The target was a MarR family transcriptional regulator.

Target sequence: MSENKKYKRVSFEDQISLLLFACYATDPFSIADVREAVFDYHRSTVYSLLNEHVKSGFLERVEGTRYKATQYAKDIMNVKGELVA

Starting nanobody, numbered sequentially along the chain: QVQLVETGGGLVQPGGSLRLSCAASGFTFGFFVMGWARQVPGKGLEWVSYISLKGQARYQSSVKGRFTISRDNAKSTVYLQMNSLKPEDTAVYYCARIRAGLGFERGDINADYWGQGTQVTVSS

Co-folded model of the target and the binder:
Amino acid sequence: MSENKKYKRVSFEDQISLLLFACYATDPFSIADVREAVFDYHRSTVYSLLNEHVKSGFLERVEGTRYKATQYAKDIMNVKGELVA
Amino acid sequence: QVQLVETGGGLVQPGGSLRLSCAASGFTFGFFVMGWARQVPGKGLEWVSYISLKGQARYQSSVKGRFTISRDNAKSTVYLQMNSLKPEDTAVYYCARIRAGLGFERGDINADYWGQGTQVTVSS
Repeated sequence: MSENKKYKRVSFEDQISLLLFACYATDPFSIADVREAVFDYHRSTVYSLLNEHVKSGFLERVEGTRYKATQYAKDIMNVKGELVA
Repeated sequence: QVQLVETGGGLVQPGGSLRLSCAASGFTFGFFVMGWARQVPGKGLEWVSYISLKGQARYQSSVKGRFTISRDNAKSTVYLQMNSLKPEDTAVYYCARIRAGLGFERGDINADYWGQGTQVTVSS
């Protein structure tokens, strides 16, 4: 298996925080959104992590430069599709 | 239901300080960007500050260096410490839950829930 090692510098806690952010997101999000909302890792590290999650089935790409959580990710993280009103 | 309740407003002299609190309930607080906006008399609503999940803050240029946003995820509370207050800071201050993923790279900041607001008046 080829390795893109940049995402491996991201702590397990931060990787989980990104997934939960994605599952709670109300709109597709970008690298910039992650860097503003979740953590300030370098753009290339965030890109690497997001694409690893796409490969793993947790995220999917939307409109070329944005991402959203898949239903598989929401089910695993026990997050409903809409927020409590 | 999502609730945001602001407290800490009041009347203060120029140069004074106030600390606003926003108690949040009805959602998983720690996974949302939170912010403060204000309605200045005779002007529209403007963003003041927002804070990321890990506590990274952004500020409007007119308040940077004087105001500090912070959050306590254990208490589901976001704060705005306002120092060196000026008459132009007079406004109703609103706590907001900011929509995730709405396009920070485009300069768009939008909230899906707002508090009732708290009045801050800076006058001698």

All structures and effects on binding described here were computed predictions, not measurements.

The first variant carried Gln56Arg in CDR2, a mutation that would probably improve binding. Gln56 had only grazed the target's Arg35 and Asp40, whereas the arginine formed a salt bridge with Glu36 and a hydrogen bond to the Arg35 backbone. A long, positive side chain seemed to suit this acidic spot on the helix, although the nanobody also shifted on the target. This variant became the baseline.

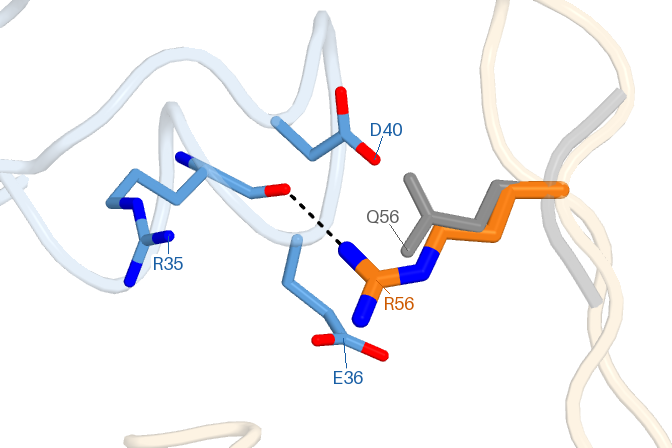
Gln56Arg, with the old side chain in gray, the new one in orange, and target residues Arg35, Glu36 and Asp40 in blue. In every panel, a dashed line is a polar contact in that particular model; only those that persist from model to model count as bonds in the text.

The Arg97Leu variant, in CDR3, was predicted to bind worse than the baseline. Arg97 had made only glancing contact with the target's Thr26, yet with leucine the nanobody could not be placed reliably. So slight a contact did not explain the loss, and the arginine stayed.

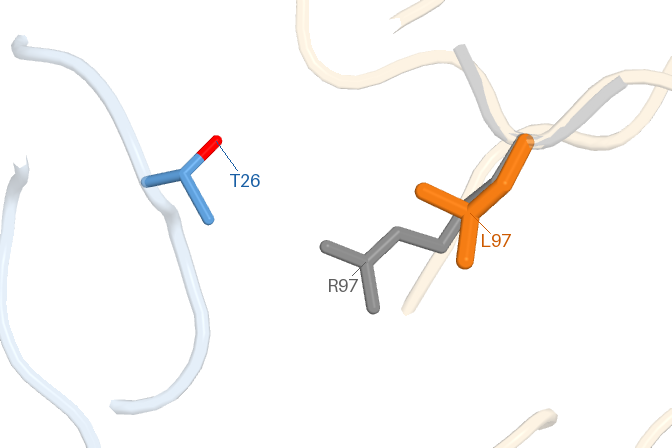
Arg97Leu overlaid on the baseline pose, beside target Thr26.

As a result of Gly101Ile and Phe104Leu together, predicted affinity fell sharply. In the baseline's CDR3, the Gly101 backbone hydrogen-bonded to the target's Arg66, and the Phe104 ring lay against the target's Asp33 and Glu36. The variant had no well-defined binding mode. Added bulk at 101, loss of the ring at 104, or both could have been responsible.

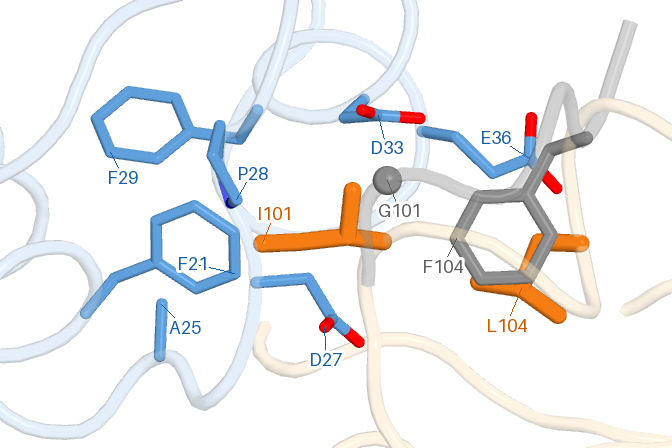
Gly101Ile and Phe104Leu among target residues including Phe21, Asp27, Asp33 and Glu36.

With Arg56Tyr, binding would probably have been compromised. Arg56 had engaged both the Glu36 carboxylate and the Arg35 backbone of the target, and the tyrosine complex was too uncertain to interpret. Since glutamine and tyrosine both fell short of arginine, positive charge and reach seemed to matter more here than hydrogen bonding or size alone.

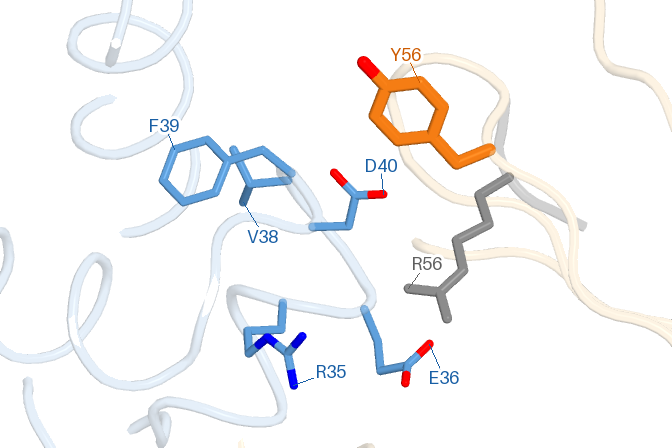
Arg56Tyr with target Arg35, Glu36, Val38, Phe39 and Asp40.

The Leu53Ala variant was expected to bind far worse. Leu53, in CDR2, had nestled against the target's Phe21, Ala37 and Val38 while making a main-chain hydrogen bond with the Ala37 backbone. Alanine gave no dependable placement, presumably because a methyl group covered too little of this hydrophobic patch.

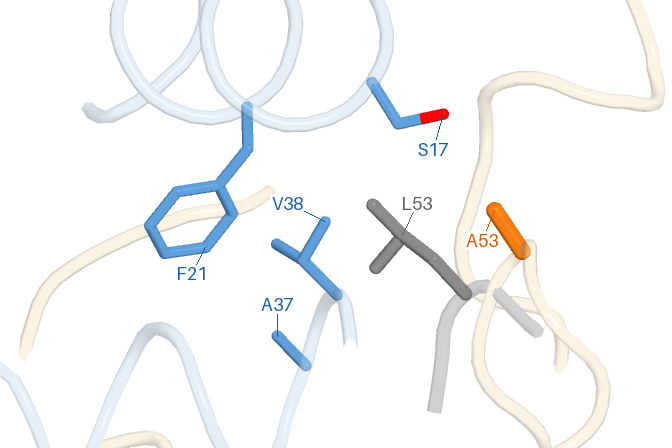
Leu53Ala with target Ser17, Phe21, Ala37 and Val38.

Gly101Tyr caused a large drop in predicted affinity. The glycine's backbone had bonded to the target's Arg66, but with tyrosine no convincing complex emerged. This time position 101 was changed alone, which suggested that the loop needed either glycine's small size or the backbone angles it allows.

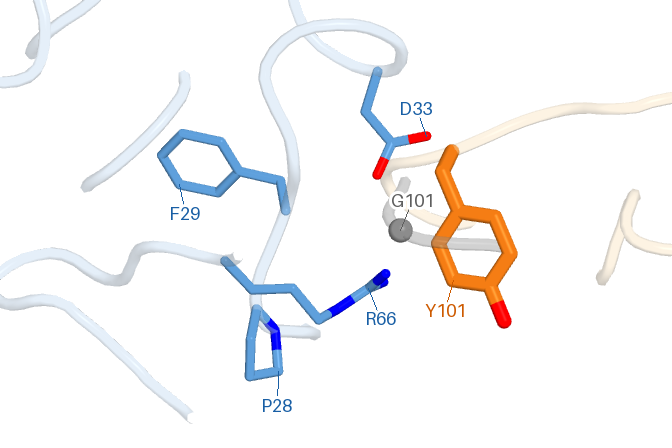
Gly101Tyr overlaid on the baseline pose, with target Pro28, Phe29, Asp33 and Arg66.

If Lys54Thr were made in CDR2, binding would probably be weakened. Lys54 had formed a salt bridge with the target's Asp14, and the shorter, neutral threonine instead hydrogen-bonded to the target's Val38 backbone. The binder's Arg56 also lost its salt bridge to target Glu36. The new hydrogen bond apparently did not make up for the missing charge pairs.

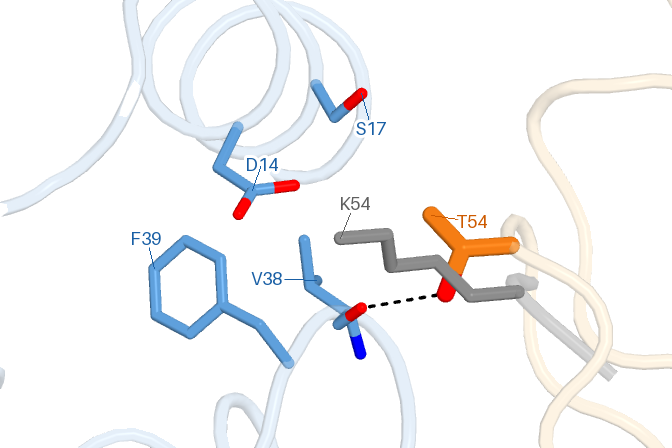
Lys54Thr with target Asp14, Ser17, Val38 and Phe39.

The variant combining Lys54Asn and Gly101Ile was predicted to bind much worse. It removed the charge that had paired with the target's Asp14 and put a branched side chain on the residue whose backbone had met the target's Arg66. Its position on the target was unresolved. Earlier variants made both mutations suspect, but their effects could not be separated.

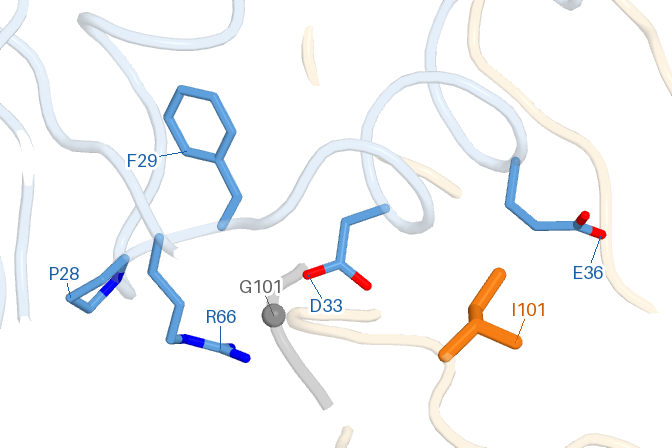
Gly101Ile overlaid on the baseline pose, with target Pro28, Phe29, Asp33, Glu36 and Arg66.

As a result of Leu53Thr, modelled affinity decreased steeply. No trustworthy interface replaced the one in which leucine had met the target's Phe21, Ala37 and Val38. Threonine is shorter and brings a hydroxyl to a nonpolar surface, so, like alanine, it probably buried too little of the patch.

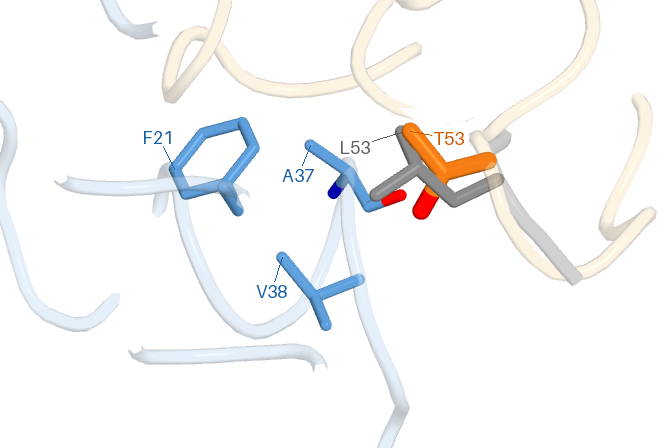
Leu53Thr overlaid on the baseline pose, with target Phe21, Ala37 and Val38.

Leu53Ile would probably have left binding about the same. Isoleucine preserved the main-chain hydrogen bond with the target's Ala37 and the packing against Val38, though it no longer rested on Phe21 or Ala37. An aliphatic side chain of leucine's size thus seemed sufficient, even with different branching. With no clear gain, the baseline kept leucine.

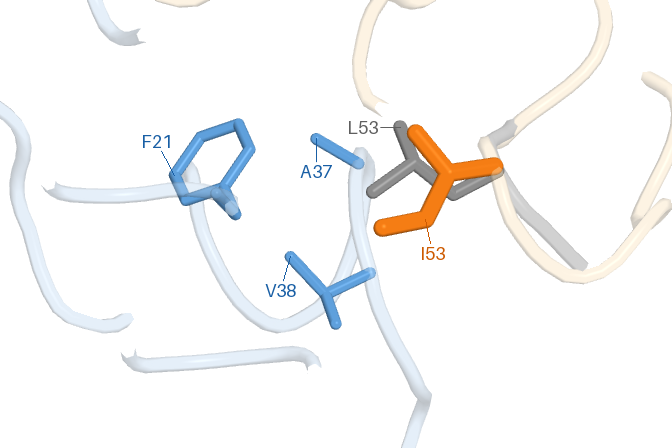
Leu53Ile with target Phe21, Ala37 and Val38.

The Leu53Trp variant was predicted to bind less well. Where leucine had fitted against the target's Phe21, Ala37 and Val38, tryptophan left the arrangement uncertain. The indole was likely too large, although it cost less than alanine or threonine, as one might expect at a site that favored hydrophobic bulk up to a limit.

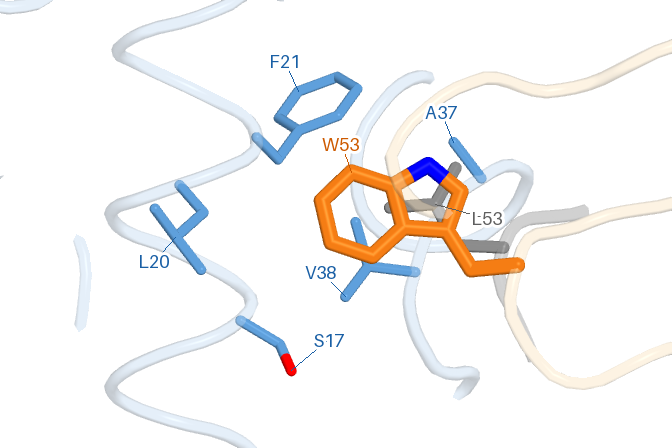
Leu53Trp with target Ser17, Leu20, Phe21, Ala37 and Val38.

With Thr28Ala in CDR1, predicted affinity increased. Thr28 had both leaned on and hydrogen-bonded to the target's Tyr24, and alanine kept only the packing. Elsewhere, the binder's Arg58 gained packing against target Glu36. The hydrogen bond may have been worth little once the cost of stripping water from the hydroxyl was paid, though the contacts did not fully explain the gain. Ala28 joined Arg56 in the baseline.

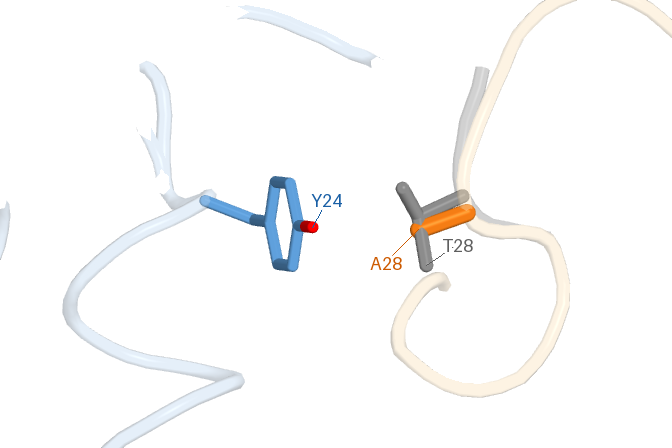
Thr28Ala beside target Tyr24.

If Phe31Pro were made, binding would probably be severely compromised. In this CDR1 position both phenylalanine and proline touched the target's Leu20 and Tyr24, so the contact partners alone did not account for the result. Proline offers much less hydrophobic surface and restricts the backbone, and either could have mattered.

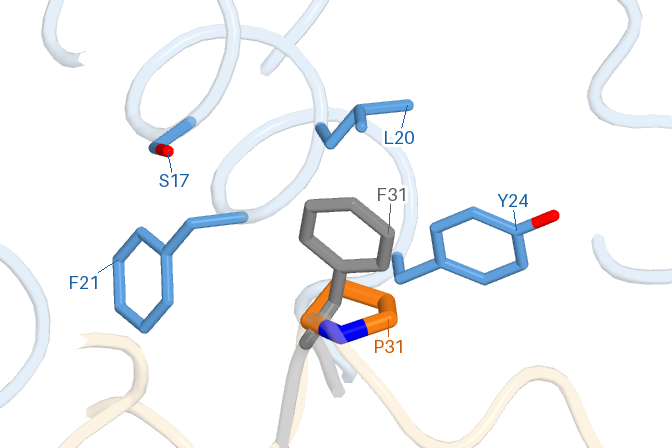
Phe31Pro with target Ser17, Leu20, Phe21 and Tyr24.

The variant with Ser52Ile and Phe104Lys was expected to bind far worse. The small Ser52 of CDR2 had sat against the target's Ala37, and Phe104 had covered Asp33 and Glu36 on the same helix. The mutated nanobody found no reliable orientation. Isoleucine may have crowded the helix, or lysine may have been a poor substitute for the ring despite the acidic surroundings, but neither was tested alone.

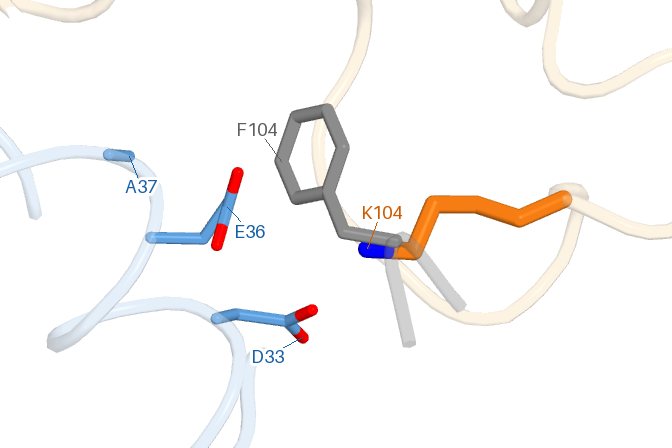
Phe104Lys overlaid on the baseline pose, with target Asp33, Glu36 and Ala37.

As a result of Phe31Arg, computed affinity dropped greatly. The phenyl ring had lain across the target's Leu20 and Tyr24, a largely nonpolar surface that would poorly accommodate a charge, and the arginine complex was ill defined. Taken with the proline variant, this pointed to a need for a large hydrophobic side chain at 31.

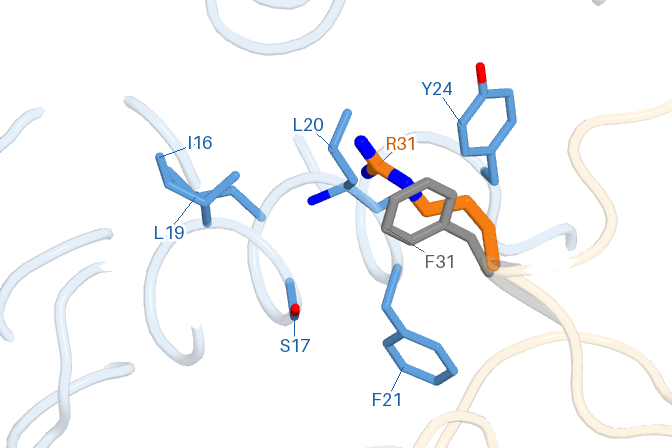
Phe31Arg overlaid on the baseline pose, with target residues including Leu20, Phe21 and Tyr24.

Phe32Tyr, at the next CDR1 position, would probably have weakened binding. Tyrosine kept the ring contact with the target's Tyr24 and added a hydrogen bond to that residue's backbone. The contacts offered no obvious reason for a loss, although burying the hydroxyl may have cost more than the bond returned. Phe32 stayed.

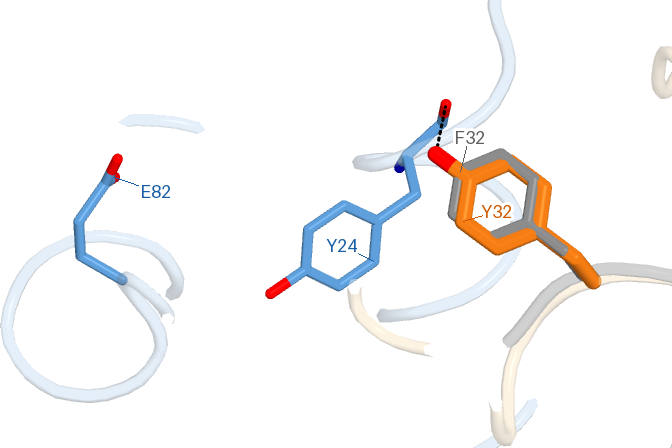
Phe32Tyr with target Tyr24 and Glu82.

The CDR3 variant pairing Arg99Ala with Leu102Gln was predicted to bind much less well. Arg99 had formed a salt bridge with the target's Asp27, and Leu102 had rested against the same residue. Afterwards Ala99 only brushed target Thr26, Gln102 scarcely reached target Asp27 and Asp33, and the binder's Gly101 lost its backbone bond to target Arg66. The loop seemed to have given up its hold with little in return, though the loss could not be assigned to either mutation.

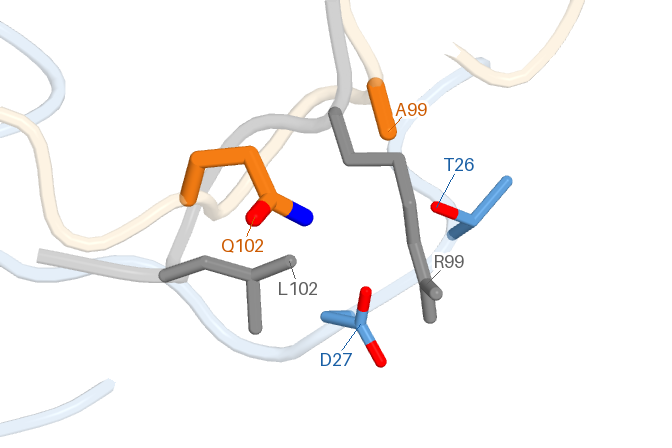
Arg99Ala and Leu102Gln with target Thr26 and Asp27.

As a result of Arg99Lys and Leu102Asn, predicted affinity rose. Lys99 lay against the target's Asp27 without arginine's salt bridge, while Asn102 gave up leucine's contact with Asp27 and only skimmed target Asp33. The gains appeared in neighboring binder residues: the backbones of Ala100 and Gly101 now hydrogen-bonded to Asp27, and Glu105 met the target's Ala32. Meanwhile Gly101 let go of target Arg66, and the binder's Lys54 lost its packing against target Phe39. Backbone amides are good partners for a carboxylate, so the pair may have let CDR3 settle more favorably around Asp27. Both mutations entered the baseline, with neither credited alone.

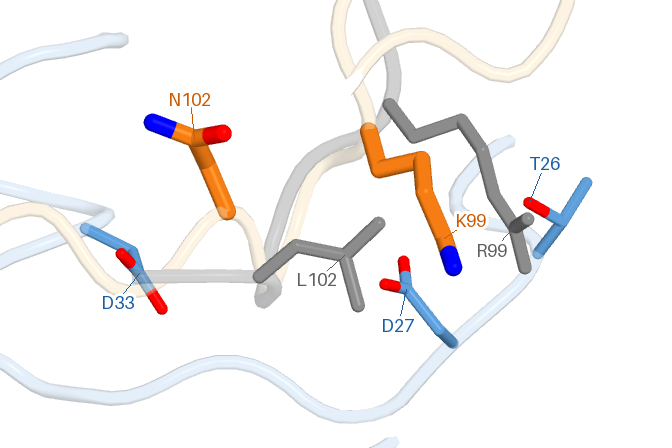
Arg99Lys and Leu102Asn with target Thr26, Asp27 and Asp33.

If Ala100Pro and Asn102Leu were made together, binding would probably be badly impaired. Pro100 kept alanine's contacts with the target's Phe21 and Ala25 and added Phe29, but lost the backbone hydrogen bond to Asp27. Leu102, like asparagine, hardly met target Asp33. The binder's Lys99 gained a salt bridge with Asp27, but its Gly101, Phe104 and Glu105 lost, respectively, the bond to target Asp27, the packing against Asp33 and the bond to Ser30. Proline has no amide hydrogen to donate, which could explain the disruption, although a contribution from leucine was not excluded. Neither mutation was kept.

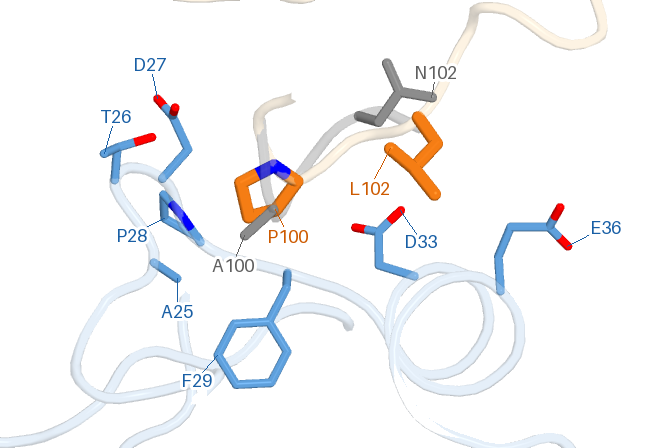
Ala100Pro and Asn102Leu among target residues including Ala25, Asp27, Phe29 and Asp33.

The best design overall carried Thr28Ala, Gln56Arg, Arg99Lys and Leu102Asn. It was predicted to bind far better than the starting nanobody, and its interface was modelled with confidence.

Final sequence: QVQLVETGGGLVQPGGSLRLSCAASGFAFGFFVMGWARQVPGKGLEWVSYISLKGRARYQSSVKGRFTISRDNAKSTVYLQMNSLKPEDTAVYYCARIKAGNGFERGDINADYWGQGTQVTVSS

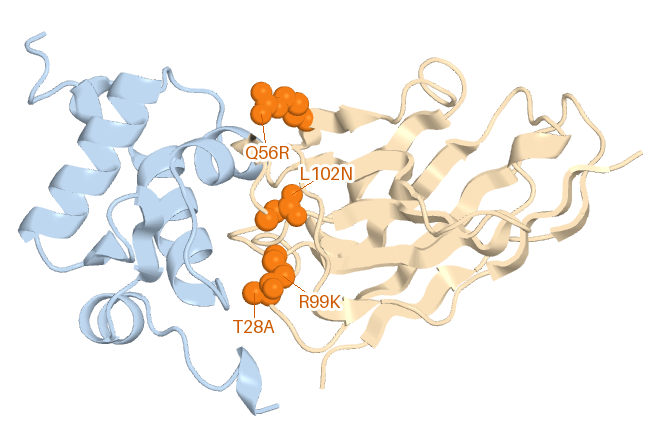
The final complex, with the target in pale blue, the binder in pale orange and the side chains that differ from the start as orange spheres.

Taken together, the predictions favored a binder that covered the target's hydrophobic helical surfaces and satisfied the acidic residues around them. In CDR1, that meant phenylalanine at 31 against the target's Leu20 and Tyr24, with another phenylalanine at 32 and a small alanine at 28 beside Tyr24. In CDR2, it meant leucine or isoleucine at 53, at the patch formed by the target's Phe21, Ala37 and Val38, and long, positive side chains at 54 and 56 for the target's Asp14 and Glu36. The binder's Tyr50 and Arg58 also engaged Glu36 but were never varied. In CDR3, the predictions favored keeping Arg97 and Gly101 and pairing Lys99 with Asn102, with the backbone at 100 and 101 free to bond to the target's Asp27. The case for keeping the binder's Ser52, Ala100 and Phe104 rested only on double mutants.

The changes predicted to be worth avoiding were small, polar or oversized residues at 53, proline or arginine at 31, neutral replacements at 54 or 56, bulk at 101 and probably proline at 100. An extra hydrogen bond was not in itself a reason to keep a residue, since Thr28, Tyr32 and Thr54 each offered one and each was predicted to bind less well than its alternative.